Target, ribosomal-protein-alanine N-acetyltransferase from Bacillales: MIIREISVSDAEAFLRLSRGLDKETQYMLYEPGERSTTLEEQRARIEKIHNKGFSTIFVAEDEEQLVGYAGIFGSALKRVRHRASIVIGILPPFQGRGLGTKLLGVTHQWAKEKGIHRLELTVMEHNRHAMYLYNKMGYRVEGMRKSAIVLEDRTIDEFYMGKILKADKEK

Starting binder, an 81-residue minibinder: GLSEGVEEVVKEAREKGLDDLADFAEKFFEEQKKKGKLNKSVDEQIDLVTKEANKQKEKKPDVDVADIVNIGFSLLNAVLN

Computed backbone of the complex, before any changes:
């Protein structure tokens, strides 16, 4: 198992991973078949992330297959460049093996190196394992987004979770 | 007695007016101490704590749901990690 930053050459494998997550879990936003991203669009997105410098994606590779990722997406705007949003996805056969902890660990280290003080995410209310992982990694629930997702024939609430990284001036 | 992690969870729950959740936390810790007699997976334990948190959400609609959920997962981490 190798964890590393995404490169443009990963575009096809990352698109396959994304489609696998769409099909194999209910905890991502896309339904199976809904993702229409072309390979060239995926390449362009990775290039844009690298060129901006305030966002990145870490991928987990097992036997030359991408099996999970963590994305961290920041902003250049002065009032909010101290914070970034997190997205994580792991294929179900690879869950429960400590991969989420490893992906978040490298992501948090990258955030510290970029001067990011706050990380935040949303998580569907029924995604109990993700919530356990986030709490273990120092995230706390800060609020609830009601009726955030339509899943099949019902609505699902989401929790807003946040983590403060080493806030020097709060002493 | 209780571990320091579980003591902090119990204290927070009582400070927030969640006495039933505090009592649940103490009982959950005692069951964990008897692990050799209880063959429950991590998944089953997450479900137990989450189910109790959902009960408290219904019983205590005036308490911030974020507090209830945070206390529940803090209990899981104090006991399991």
């Amino acid at each position: 198992m190798i964890i590393r930053e995404i490169s443009v050459s990963d575009a096809e494998a990352f698109l396959r991973l994304s489609r696998g997550l769409d099909k194999e879990t209910q905890y991502m936003l896309y339904e199976p078949g809904e993702r229409s991203t072309t390979l060239e669009e995926q390449r362009a997105r990775i290039e844009k992330i690298h060129n901006k410098g305030f966002s990145t994606i870490f991928v987990a590779e097992d036997e030359e297959q991408l099996v999970g990722y963590a994305g961290i997406f920041g902003s250049a705007l002065k009032r909010v460049r101290h914070r970034a949003s997190i997205v994580i996805g792991i294929l179900p056969p690879f869950q429960g093996r400590g991969l989420g902890t490893k992906l978040l660990g490298v992501t948090h280290q990258w955030a510290k190196e970029k001067g990011i003080h706050r990380l935040e995410l949303t998580v569907m209310e029924h995604n109990r394992h993700a919530m356990y992982l986030y709490n273990k990694m120092g995230y706390r629930v800060e609020g609830m987004r009601k009726s955030a997702i339509v899943l099949e024939d019902r609505t699902i609430d989401e929790f807003y979770m946040g983590k403060i990284l080493k806030a020097d001036k709060e002493k | 007695g209780l571990s320091e992690g579980v003591e902090e969870v119990v204290k927070e729950a009582r400070e927030k007016g969640l006495d039933d959740l505090a009592d649940f936390a103490e009982k959950f810790f005692e069951e964990q101490k008897k692990k050799g007699k209880l063959n429950k997976s991590v998944d089953e334990q997450i479900d137990l704590v989450t189910k109790e948190a959902n009960k408290q959400k219904e019983k205590k609609p005036d308490v911030d749901v974020a507090d209830i959920v945070n206390i529940g997962f803090s209990l899981l981490n104090a006991v399991l990690n």

The site spanned a target helix carrying Arg128, His129, Met131, Tyr132, Asn135 and Lys136, and neighbouring strands carrying Arg140, Val141, Met144 and Phe159. Binder helix 3 lay against the Arg128 end, while helix 4 ran from the strands across to Tyr132. All structures and outcomes here were computed rather than measured, so real binding may differ.

The first variant, N70F+F73K+L80E, altered helix 4. Asn70 had touched the target's Arg140 and Val141, hydrogen bonding to the latter's backbone. Phe73 had rested against Met131, Tyr132 and Asn135, and Leu80 against Tyr132. Computed binding was far weaker than for the start, and the binder could not be placed reliably. Charging two nonpolar contacts while removing a hydrogen bond was a plausible cause.

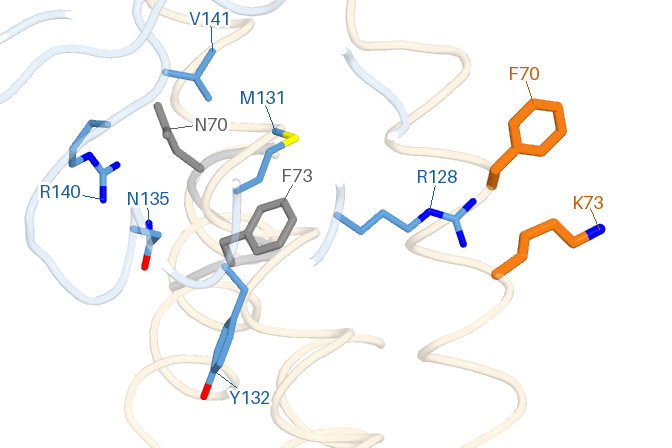
F73K and N70F laid onto the earlier pose near target Met131, Tyr132 and Val141, with old side chains gray, new ones orange and target residues blue. Only one of the repeated predictions is pictured each time, with dashes for its possible hydrogen bonds; the text counts only contacts that most of the models share.

In V42I+N54D+S74N, helix 3 residues Val42 and Asn54 had made no steady contact, while Ser74 had hydrogen bonded to the target's Arg140. Predicted affinity improved, making this the running best. Asp54 formed a salt bridge with Arg128, which also gained a hydrogen bond from binder Thr50. Asn74 bonded to Asn135, and Ile42 grazed His129 and Tyr132. Better pairing of the arginine's positive charge probably helped, though no mutation was tested alone.

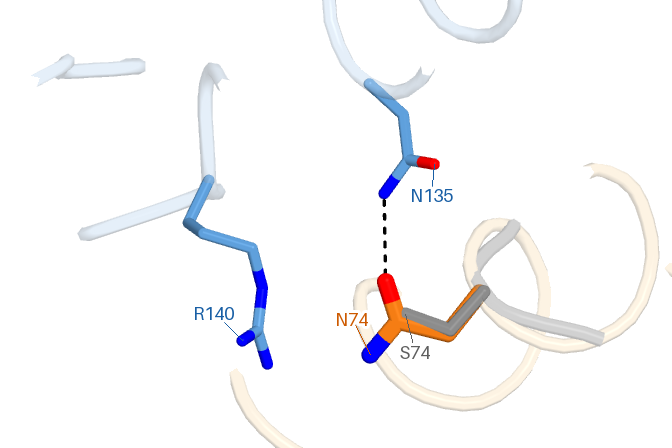
S74N with target Asn135 and Arg140.

I42R+A66Q+L76I replaced the lightly touching Ile42, along with Ala66, which sat against the target's Val141, and Leu76, which leaned on Tyr132. For this variant, the modelled strength of binding shrank sharply, and no dependable pose emerged. Glutamine may have been too large for the space beside the strand, and arginine may have been repelled by nearby Arg128.

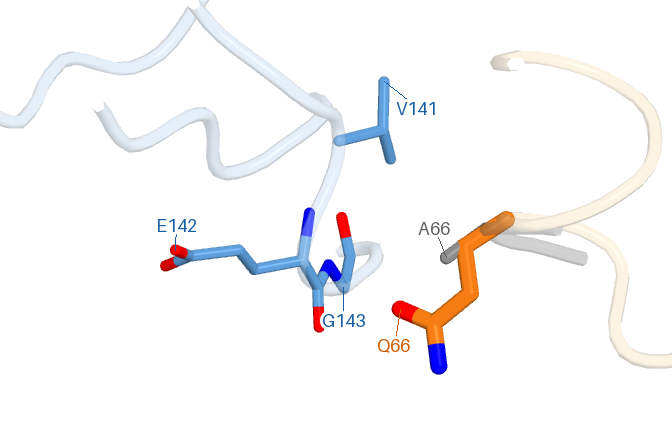
A66Q with target Val141, Glu142 and Gly143.

E12I+D54L+L80A changed Glu12, a helix 1 residue that brushed the target's Arg140, as well as the salt-bridging Asp54 and the Tyr132 partner Leu80. It was expected to weaken binding. Ile12 made no steady contact, while Leu54 and Ala80 only skimmed Arg128 and Tyr132, respectively. Binder Asn81 lost its hydrogen bond to Tyr132. New contacts from Asn77 to Tyr132 and Asn135 apparently could not offset the missing charge pair and nonpolar cover.

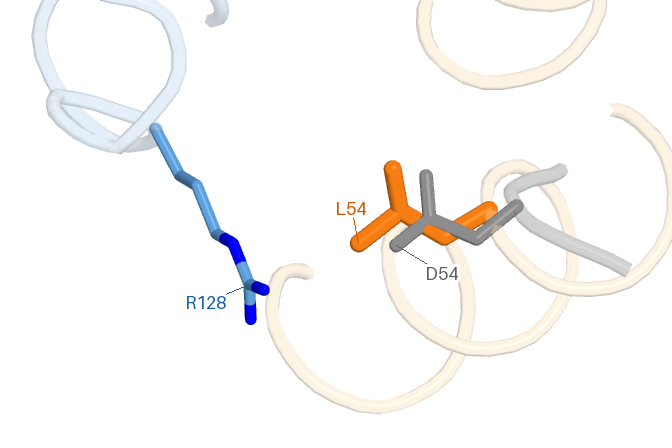
D54L with target Arg128.

Next came T50Q+F73Y+N81W. Thr50 had hydrogen bonded to the target's Arg128, Phe73 had lain against the target helix, and the terminal Asn81 had bonded to Tyr132 and touched Lys136. The calculation gave weaker binding. Tyr73 kept the phenylalanine's partners, but Gln50 and Trp81 made contact without the hydrogen bonds. Binder Ile46 left His129 and Leu80 left Tyr132, although Asn77 gained a bond to Asn135. The bulkier side chains may have loosened the fit.

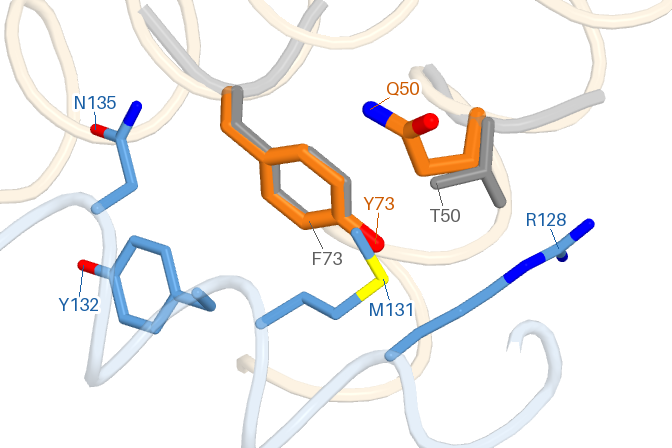
F73Y and T50Q with target Arg128, Met131, Tyr132 and Asn135.

D43E+D54A+F73I lengthened Asp43, which touched the target's His129, and replaced both the Arg128 partner Asp54 and the central Phe73. Predicted affinity fell steeply, with no trustworthy placement. Alanine could not form the salt bridge, and branched isoleucine probably covered the target helix less well than a flat ring.

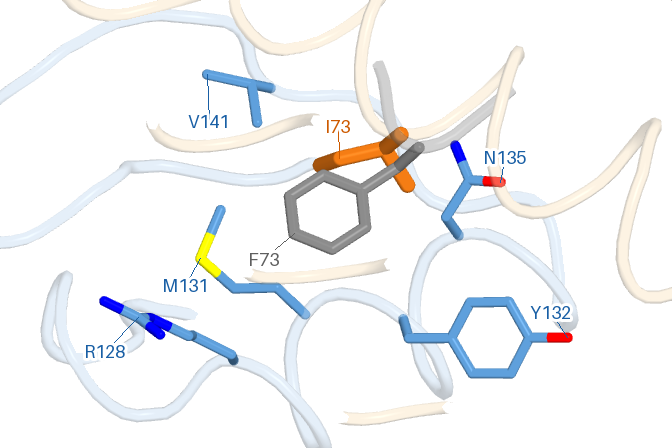
F73I with target Arg128, Met131, Tyr132, Asn135 and Val141.

D54N+A66V+L76E involved Asp54, paired with the target's Arg128, and the nonpolar contacts of Ala66 with Val141 and Leu76 with Tyr132. The computed strength of binding dropped greatly, and the pose was uncertain. Asn54 had been compatible with a pose in the starting binder, so suspicion fell more on crowding by valine or on a carboxylate against the tyrosine ring.

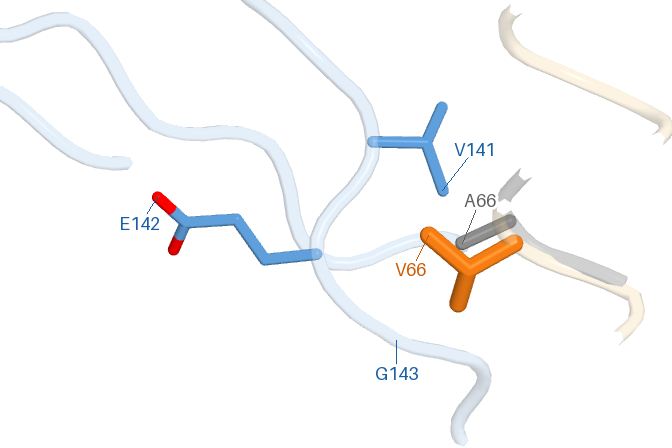
A66V with target Val141, Glu142 and Gly143.

S41D+E44F changed a loop serine and a helix 3 glutamate, neither in steady contact with the target. The pair was expected to weaken binding. The new residues made no steady contact either, yet the Thr50 hydrogen bond to Arg128 and the Leu80 contact with Tyr132 disappeared. Any effect was presumably indirect.

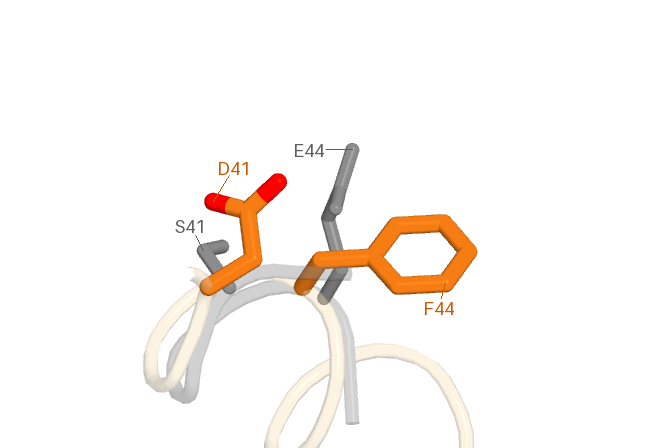
S41D and E44F, with no target residue close enough to draw.

E7K+S41D+A53I likewise changed positions with no steady target contact, in helix 1, the loop and helix 3. The model gave tighter binding, and this became the running best. The new side chains stayed off the target, while binder Asn74 gained a hydrogen bond to Arg140. The contacts did little to explain the gain, and S41D had now accompanied both a predicted loss and a predicted gain.

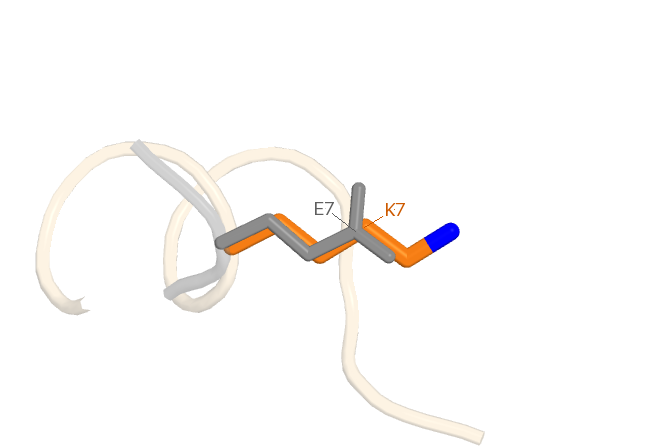
E7K, with no target residue close enough to draw.

D47G+N70I+L80F replaced Asp47, which formed a salt bridge with the target's Arg128, together with Asn70 at the Val141 backbone and Leu80 at Tyr132. Predicted affinity weakened greatly, and no convincing pose remained. Isoleucine could not supply asparagine's side-chain hydrogen bond, and glycine may have destabilized helix 3, but the causes could not be separated.

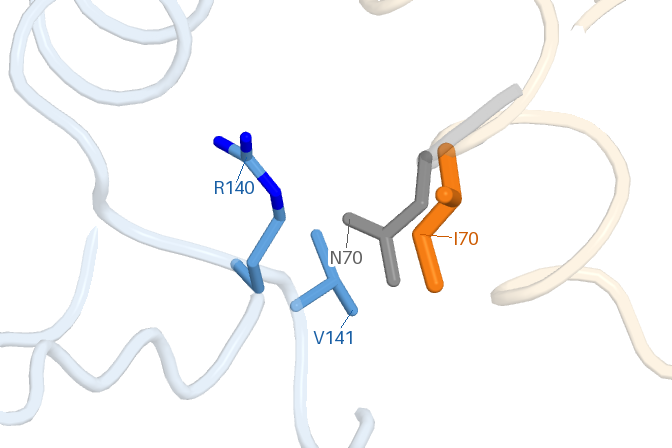
N70I with target Arg140 and Val141.

D47A+T50S altered two partners of the target's Arg128, the salt-bridging Asp47 and the hydrogen-bonding Thr50. For this variant, the modelled strength of binding grew, and it became the running best. Ala47 made no steady contact, but Ser50 kept the hydrogen bond and added one involving backbone, and binder Phe73 now reached Arg128 too. Smaller side chains may have let the arginine settle closer while Asp54 still paired with its charge. The Asp47 salt bridge was evidently dispensable in this setting.

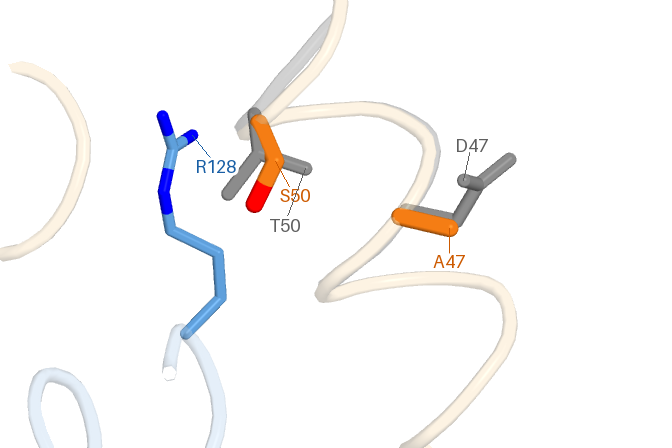
T50S and D47A with target Arg128.

In D54N+N74S+N77S, Asp54 had paired with the target's Arg128, Asn74 had bonded to Asn135, and Asn77 had lightly touched Tyr132, Asn135 and Lys136. The variant was expected to weaken binding greatly. Asn54 offered Arg128 only a neutral hydrogen bond, and binder Ser50 lost its backbone bond there. Ser74 only grazed Asn135 and Arg140, while Ser77 took over bonding to Asn135. With that bond replaced, the lost charge at position 54 seemed the likeliest cause.

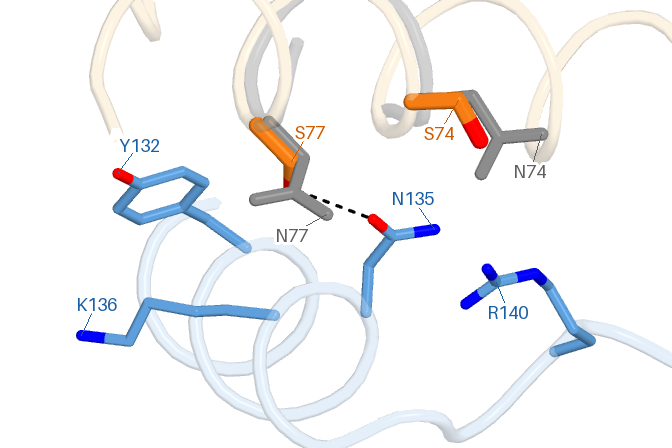
N77S and N74S with target Tyr132, Asn135, Lys136 and Arg140.

I46A+K57S+L80Y changed Ile46, nestled among the target's Arg128, His129 and Tyr132, and Leu80, also against Tyr132. It also replaced Lys57, which formed a salt bridge with Glu125 but sat near the like charge of Arg128. Computed binding was far weaker, without a reliable pose. Alanine probably left a gap at the target helix, and serine gave up the ion pair.

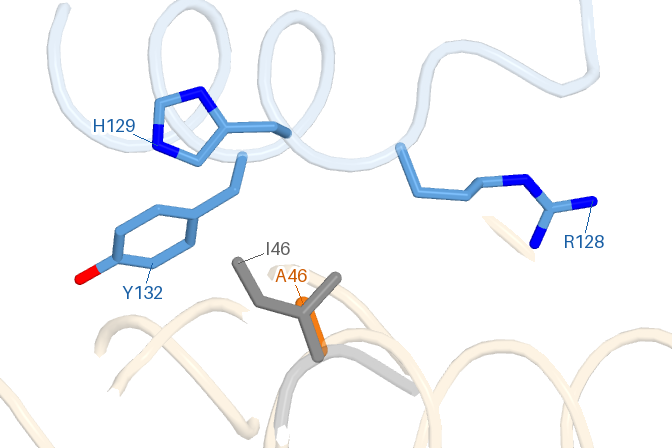
I46A with target Arg128, His129 and Tyr132.

I46M+K57Y+F73S again changed Ile46 and the Glu125 partner Lys57, along with Phe73, which by now spanned the target's Arg128, Met131, Tyr132 and Asn135. Predicted affinity fell sharply, and the binder's position was unresolved. Serine could hardly fill the space of a phenyl ring, although the other mutations may have contributed.

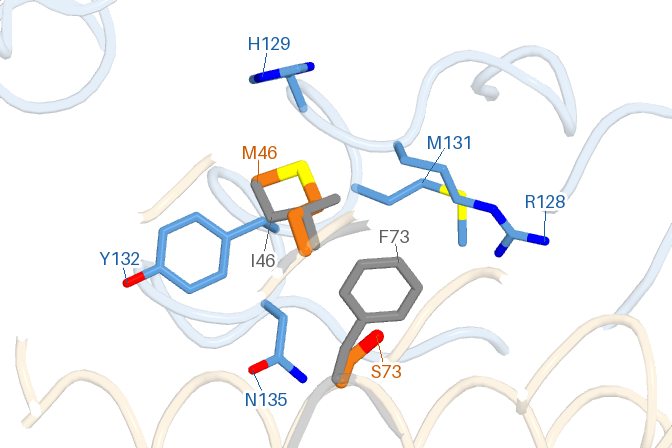
I46M and F73S with target Arg128, His129, Met131, Tyr132 and Asn135.

N70F+F73E+L76M replaced Asn70 at the target's Arg140 and Val141, Phe73 at the target helix and Leu76 at Tyr132. The modelled strength of binding shrank drastically, with no credible pose. As in the first variant, a lost backbone hydrogen bond and a charge on a largely nonpolar patch were plausible reasons.

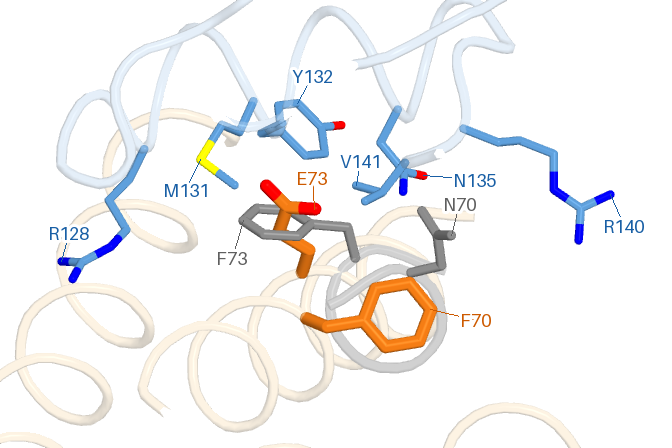
F73E and N70F with target Arg128, Met131, Tyr132, Asn135, Arg140 and Val141.

The overall best carried E7K+S41D+V42I+D47A+T50S+A53I+N54D+S74N, and was predicted to bind far better than the start, with a confidently modelled interface.

Final binder: GLSEGVKEVVKEAREKGLDDLADFAEKFFEEQKKKGKLNKDIDEQIALVSKEIDKQKEKKPDVDVADIVNIGFNLLNAVLN

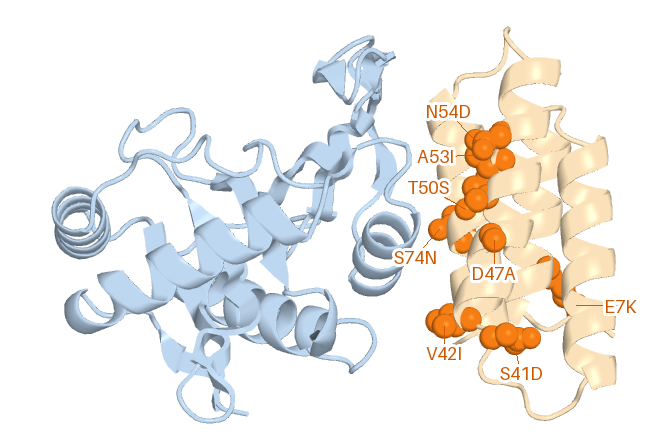
The final complex, with the target pale blue, the binder pale orange and side chains that differ from the start as orange spheres.

The predictions favored a binder that surrounded the target's Arg128 with an acid at position 54, a small hydroxyl at 50 and alanine at 47. They also favored nonpolar cover of the target helix around Tyr132 by binder Ile46, Phe73, Leu76 and Leu80. At the strands, the best design kept Val65, Ala66 and Val69 against the patch formed by Val141, Met144 and Phe159, and Asn70 bonded to the Val141 backbone. Polar pairs lined the edges, linking binder Asp43 to His129, Lys57 to Glu125, Asn74 to Asn135 and Asn81 to Tyr132.

The predictions argued against neutralizing Asp54, enlarging Ala66, making position 70 nonpolar, replacing Phe73, or putting charges against Tyr132. Because every variant combined mutations, these preferences remained inferences, and binder Val65 and Val69 were never varied.